Biochemist: The target is B-cell lymphoma/leukemia 10 from neognath birds, possibly just one domain of it. What is the site like?

Structural biologist: It is a mostly helical surface with both charged and nonpolar side chains. All structures and outcomes here are computed, with effects judged by a prediction model's interface score and never confirmed by experiment.

Biochemist: The target sequence is: MEGPGSWSSSGGVGRPLTEDEMAEVKKDALERMRPYLCDKIIAERHFDYLRSKKILTREDTEEISARSSSRKKTGKLLDYLAENPKGLDTLIESIRRERTQNFLLQKITDVVLKVKNEKLEALKDCPDNENYAFQRNCFD

The starting binder, a nanobody, is: QVQLVESGGGLVRTGGSLRLSCAASGSDPVIISAKWYRQAPGLQREWIATIGFLGGVEYASSVEGRFTGSRENEETVYLYLNNLEPEDTAVYYCEVFLGRPNRDYWGQGTQVTVSS

Numbering runs sequentially along each chain, without an antibody scheme. The first design changes the binder's G to S at position 52 and R to H at position 100. G52, in CDR2, grazes target D89, and R100, in CDR3, forms a salt bridge with target D110. What happens?

Structural biologist: Predicted affinity decreases, so the start remains the baseline, our running best. S52 still only grazes D89, while H100 hydrogen-bonds to target Q106 and D110. Losing the charge pair may matter, but the two changes cannot be separated.

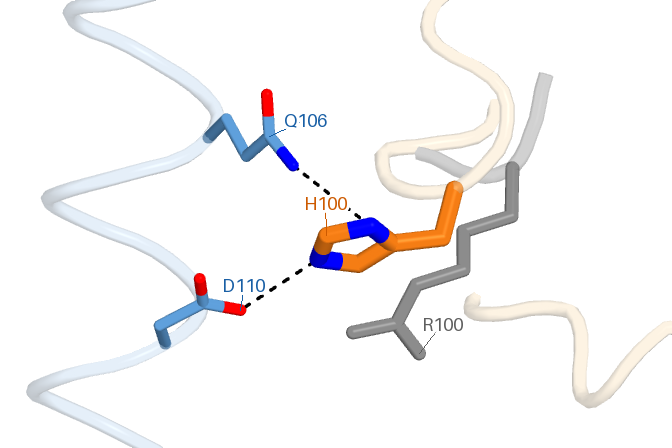
R to H at position 100 near target Q106 and D110, with the old side chain gray, the new one orange and target residues blue. Throughout, dashed lines are the polar contacts of just the one model drawn; the text goes by what most predictions agree on, which may be fewer bonds.

Biochemist: What about F to P at position 97 with D to M at position 104? In CDR3, F97 rests against target R96, N102 and L105, and D104 pairs with target R96 and R99.

Structural biologist: This is predicted to destabilize the complex greatly, and no reliable pose emerges. Lost aromatic packing, lost salt bridges or proline's backbone restriction could each contribute.

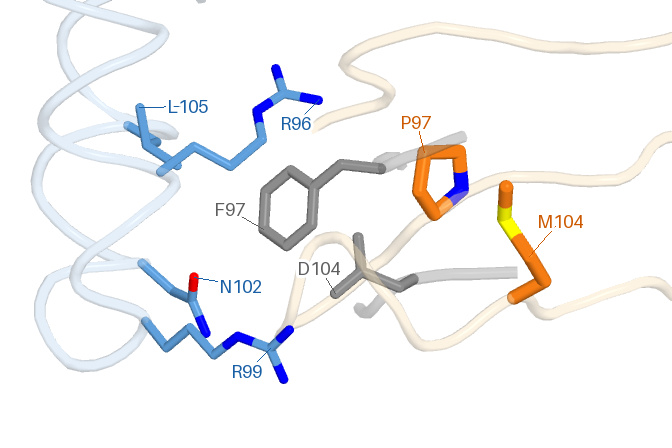
F to P at position 97 and D to M at position 104, with target R96, R99, N102 and L105.

Biochemist: Take E to R at position 58 with G to V at position 99. E58, in CDR2, forms a salt bridge with target K53, and G99, in CDR3, brushes target Q106.

Structural biologist: Together they are predicted to boost binding, and both enter the baseline. R58 hydrogen-bonds to target T90 and the K53 backbone, while V99 lies against target L105 and Q106. Either gain might outweigh the lost salt bridge.

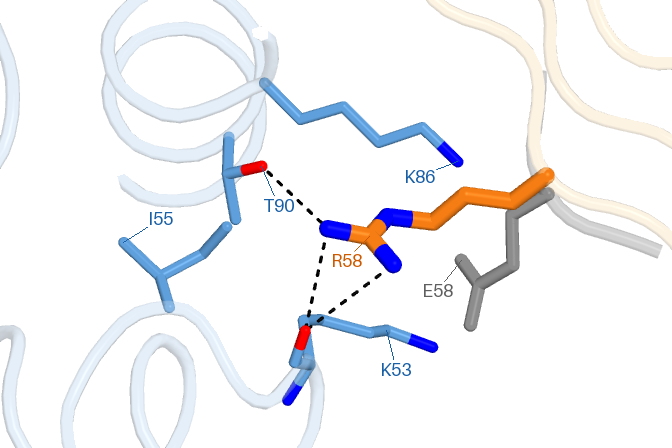
E to R at position 58, with target K53, K86 and T90.

Biochemist: And I to M at position 32 with R to L at position 100? I32, in CDR1, touches target T109, and R100 pairs with target D110.

Structural biologist: The pair is predicted to be harmless, but the baseline stays. M32 reaches target I92 and L105, and L100 meets target Q106. New packing may offset the missing charge pair.

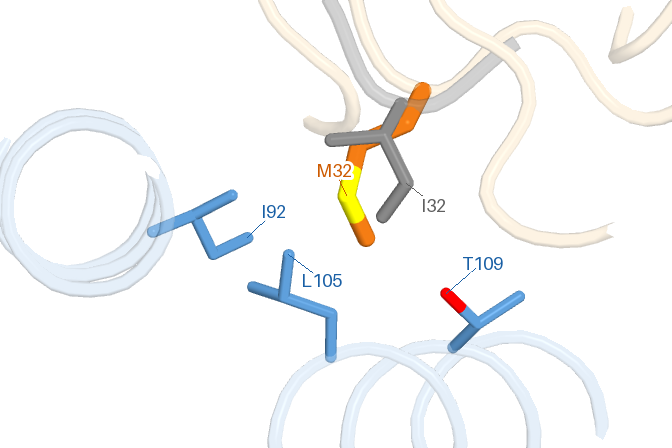
I to M at position 32, with target I92, L105 and T109.

Biochemist: How does G to L at position 56 fare? This CDR2 glycine's backbone hydrogen-bonds to target D89.

Structural biologist: Predicted affinity increases, and L56 joins the baseline. It keeps that bond and packs against target K86 and D89, probably covering surface that glycine leaves bare. Target E93 also switches partners, from binder S33 and K35 to R58.

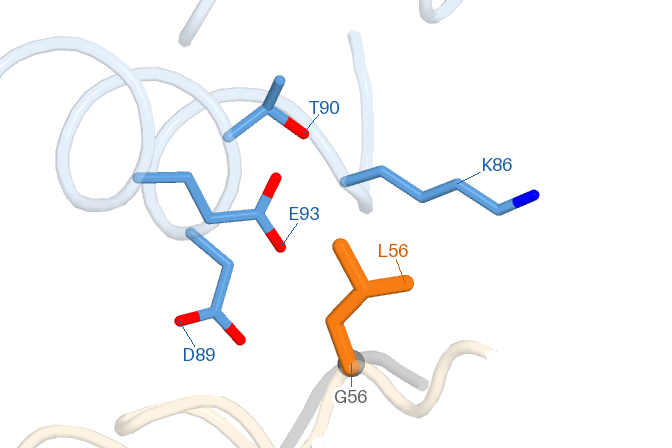
G to L at position 56, with target K86, D89, T90 and E93.

Biochemist: Consider R to Y at position 58. The arginine contacts target K53 and T90, besides its salt bridge with E93.

Structural biologist: That design is inferior by the score. Y58 keeps the K53 and T90 contacts, but the pose shifts and binder E74 loses its salt bridge with target K116. A likely cause is that neutral tyrosine cannot pair charges with E93.

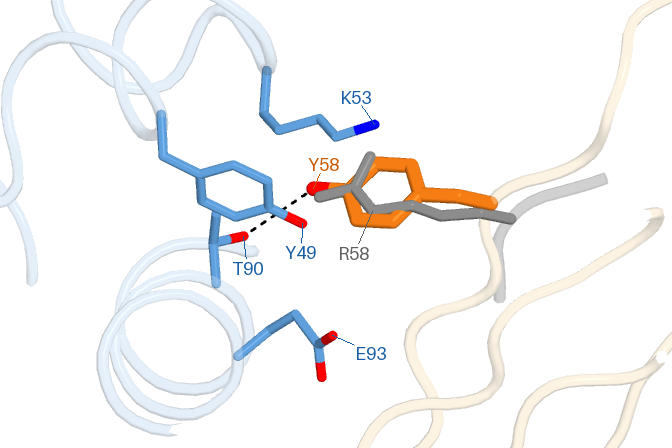
R to Y at position 58, with target K53, T90 and E93.

Biochemist: What of R to E at position 100, where arginine pairs with target D110?

Structural biologist: It is predicted to diminish binding. E100 only skims target Q106. The salt bridge is gone, and an acid, unlike the earlier leucine, may also be repelled by D110.

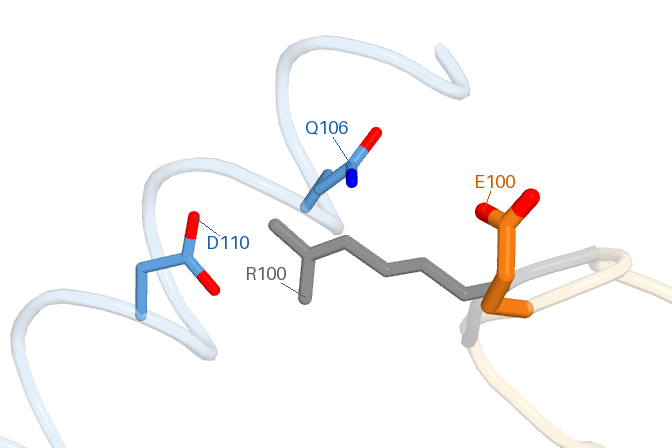
R to E at position 100, with target Q106 and D110.

Biochemist: Next is F to M at position 53 with G to L at position 55. Both CDR2 residues hydrogen-bond to target D89 through their backbones, and F53 sits against target I92, T109, V112 and L113.

Structural biologist: Predicted affinity decreases sharply. M53 retains only T109 and V112, L55 touches target M22, and binder positions 53 to 56 all lose their backbone bonds to D89. The loop may need the ring, the flexible glycine or both to seat itself.

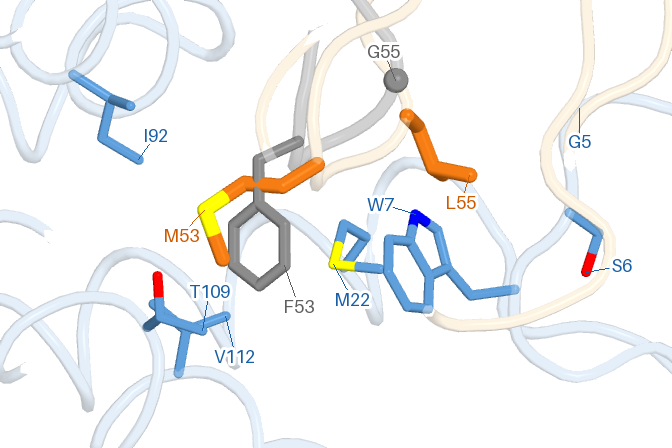
F to M at position 53 and G to L at position 55, with target M22, I92, T109 and V112.

Biochemist: Suppose F to M at position 53 comes with G to N at position 52. F53 has those same contacts, and G52 lightly touches target D89.

Structural biologist: This is predicted to be very harmful, leaving no dependable pose. Removing the ring is a plausible cause, though asparagine may contribute.

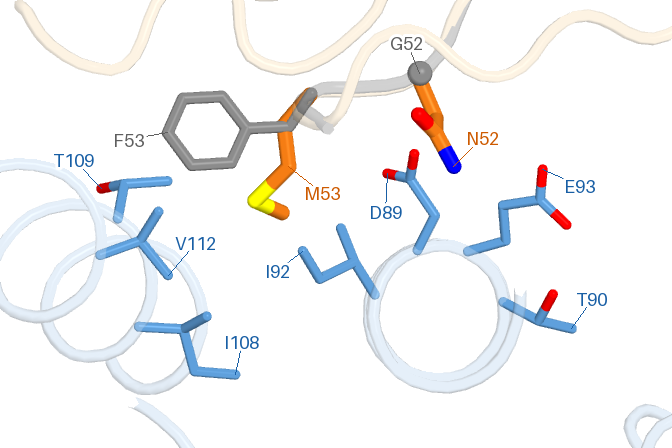
F to M at position 53 and G to N at position 52, laid onto the baseline pose near target D89, I92 and V112.

Biochemist: What about F to R at position 53 with L to W at position 54? F53 covers the patch around target I92, while L54 contacts target K26, L88 and D89.

Structural biologist: The design is far inferior by the score and cannot be placed with confidence. A charge on a largely nonpolar patch, or crowding by tryptophan, could be responsible.

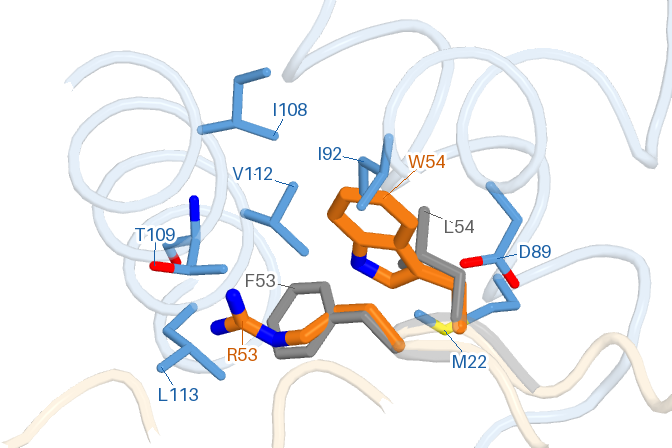
F to R at position 53 and L to W at position 54, laid onto the baseline pose near target M22, D89, I92 and V112.

Biochemist: And L to Y at position 54 with L to D at position 56? Both leucines contact target D89, with L54 also against target K26 and L88, and L56 against K86.

Structural biologist: They are predicted to diminish binding severely, and the pose is uncertain. Tyrosine may be too bulky, and aspartate may repel D89.

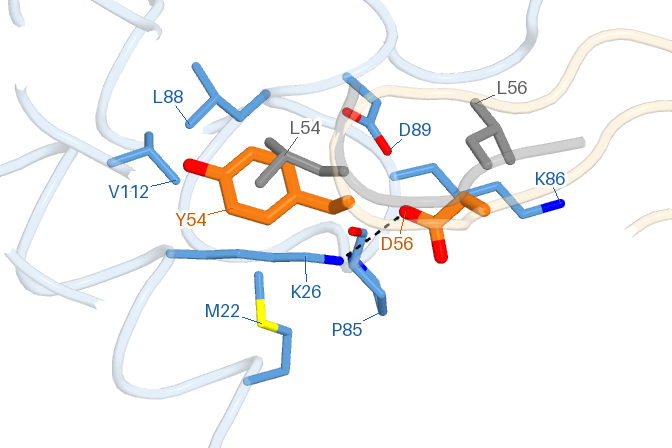
L to Y at position 54 and L to D at position 56, with target K26, K86, L88 and D89.

Biochemist: What does I to Y at position 32 do? The isoleucine leans on target T109.

Structural biologist: It is predicted to destabilize the complex markedly. Y32 reaches target I92, the pose shifts, and binder F53 loses its hold on target I92 and D89. The rigid ring seems to displace F53, whereas flexible methionine can share the space.

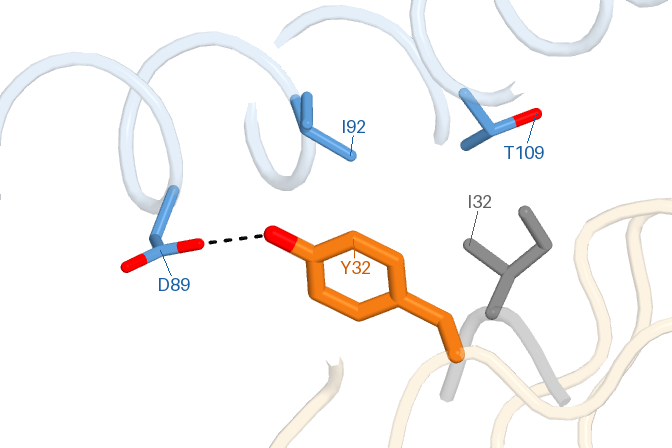
I to Y at position 32, with target D89, I92 and T109.

Biochemist: Take L to K at position 54 with R to L at position 58. L54 touches target K26, L88 and D89, and R58 touches target K53, T90 and E93.

Structural biologist: Predicted affinity decreases steeply, with no trustworthy pose to inspect. Lysine might be repelled by K26, and leucine cannot replace arginine's polar bonds.

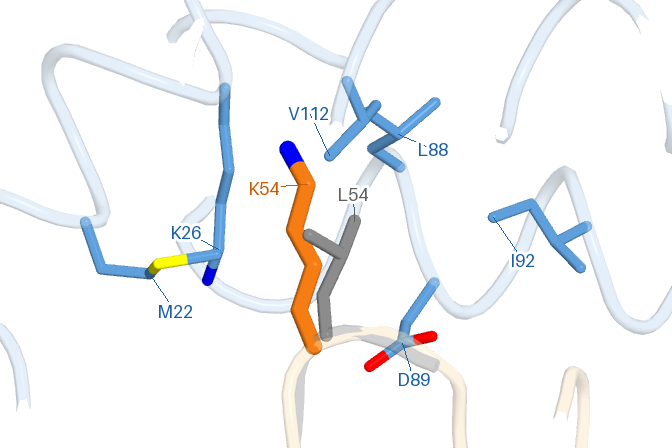
L to K at position 54, laid onto the baseline pose near target K26, L88 and D89.

Biochemist: How about S to R at position 33? This CDR1 serine now makes only faint contact with target R96.

Structural biologist: The change is predicted to be harmful. R33 puts its positive charge close to R96, which suggests repulsion.

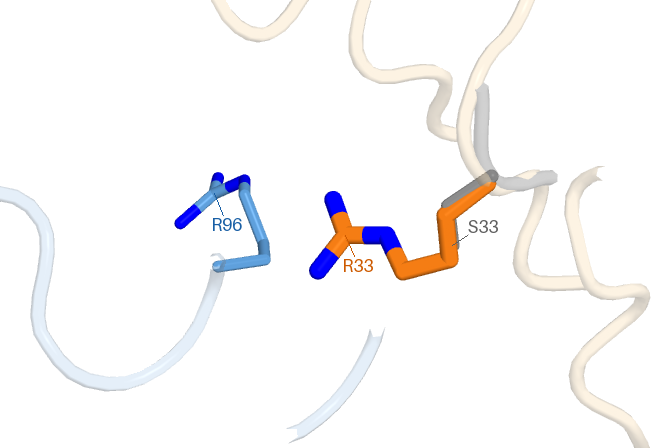
S to R at position 33, with target R96.

Biochemist: And S to E at position 33 with P to Q at position 101? S33 brushes target R96, while P101, in CDR3, has no consistent target contact.

Structural biologist: The pair is predicted to stabilize the complex, and both join the baseline. E33 forms a salt bridge with R96, while Q101 finds no steady partner. Given arginine's result, charge matching is the likely reason, although replacing proline could also help CDR3, where V99 now reaches target T109.

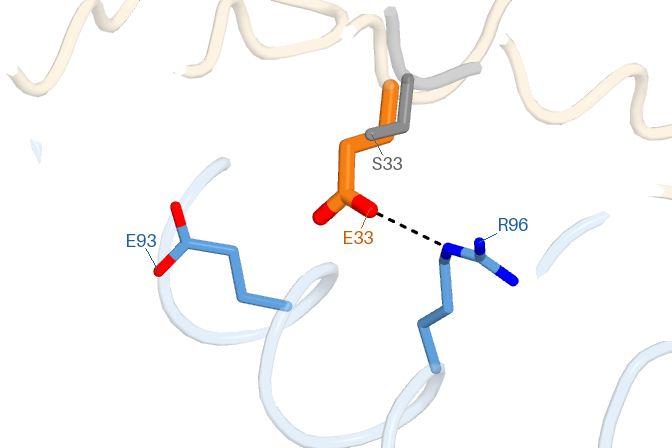
S to E at position 33, with target E93 and R96.

Biochemist: Consider L to R at position 56 with R to Y at position 58. L56 lies against target K86 and D89, and R58 contacts target K53, T90 and E93.

Structural biologist: By the score, this design is inferior. R56 adds hydrogen bonds to target T90 and the K53 backbone but sits near positive K86. Y58 hydrogen-bonds to E93 in place of the salt bridge. Either electrostatic cost might outweigh the new bonds.

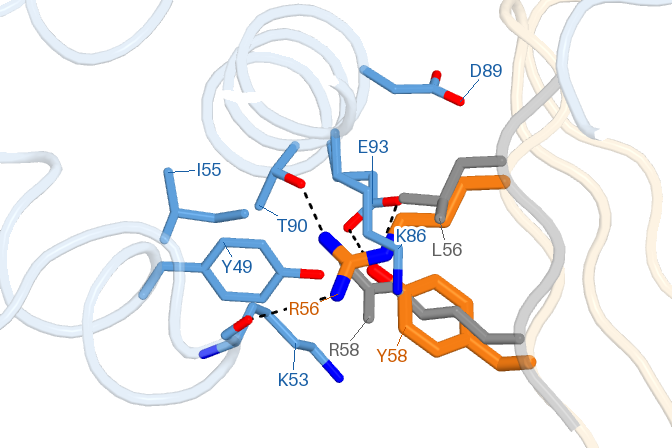
L to R at position 56 and R to Y at position 58, with target K53, K86, T90 and E93.

Biochemist: What about G to L at position 52, where glycine scarcely meets target D89?

Structural biologist: Predicted affinity is about unchanged, so the baseline stays. L52 packs against target D89 and E93, so there seems to be room, but the contacts do not explain why nothing is gained.

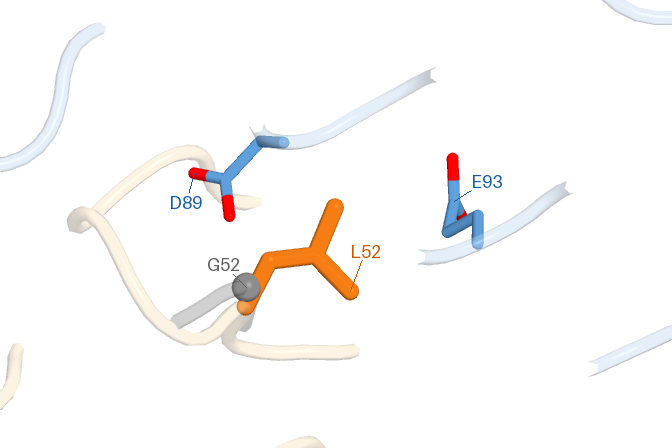
G to L at position 52, with target D89 and E93.

Biochemist: Which design is best overall?

Structural biologist: The one carrying S to E at position 33, G to L at position 56, E to R at position 58, G to V at position 99 and P to Q at position 101. It is far superior to the start by the score, with a confidently predicted interface. Its sequence is: QVQLVESGGGLVRTGGSLRLSCAASGSDPVIIEAKWYRQAPGLQREWIATIGFLGLVRYASSVEGRFTGSRENEETVYLYLNNLEPEDTAVYYCEVFLVRQNRDYWGQGTQVTVSS

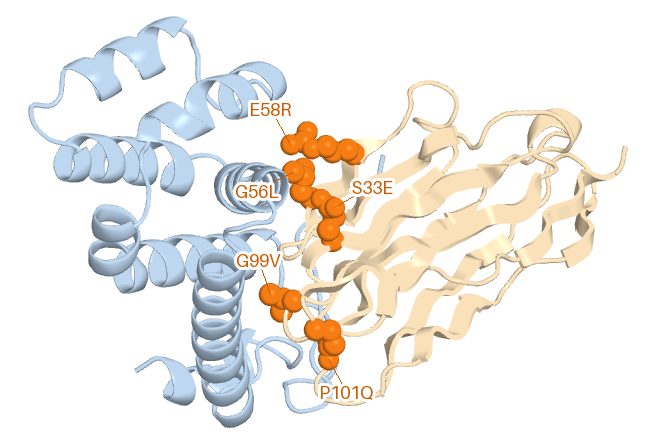
The whole final complex, with the target pale blue, the binder pale orange and side chains that differ from the start as orange spheres.

Biochemist: So what does this target want from a binder?

Structural biologist: The predictions favor a CDR2 whose backbone grips target D89 from positions 53 to 56, with aromatic F53 on target I92, T109, V112 and L113, leucines at 54 and 56, and glycine between them. Around it they favor matched charges: binder E33 with target R96, binder R58 with target E93, binder R100 with target D110, and binder D104 with target R96 and R99. Binder F97 and V99 add nonpolar packing. Several of these preferences rest on paired changes, so individual credit is uncertain.

The predictions argue against tyrosine at binder positions 32 or 58, a positive charge at 33 and an acid at 100. Above all, they disfavor every design that replaces F53, L54, or F97 together with D104.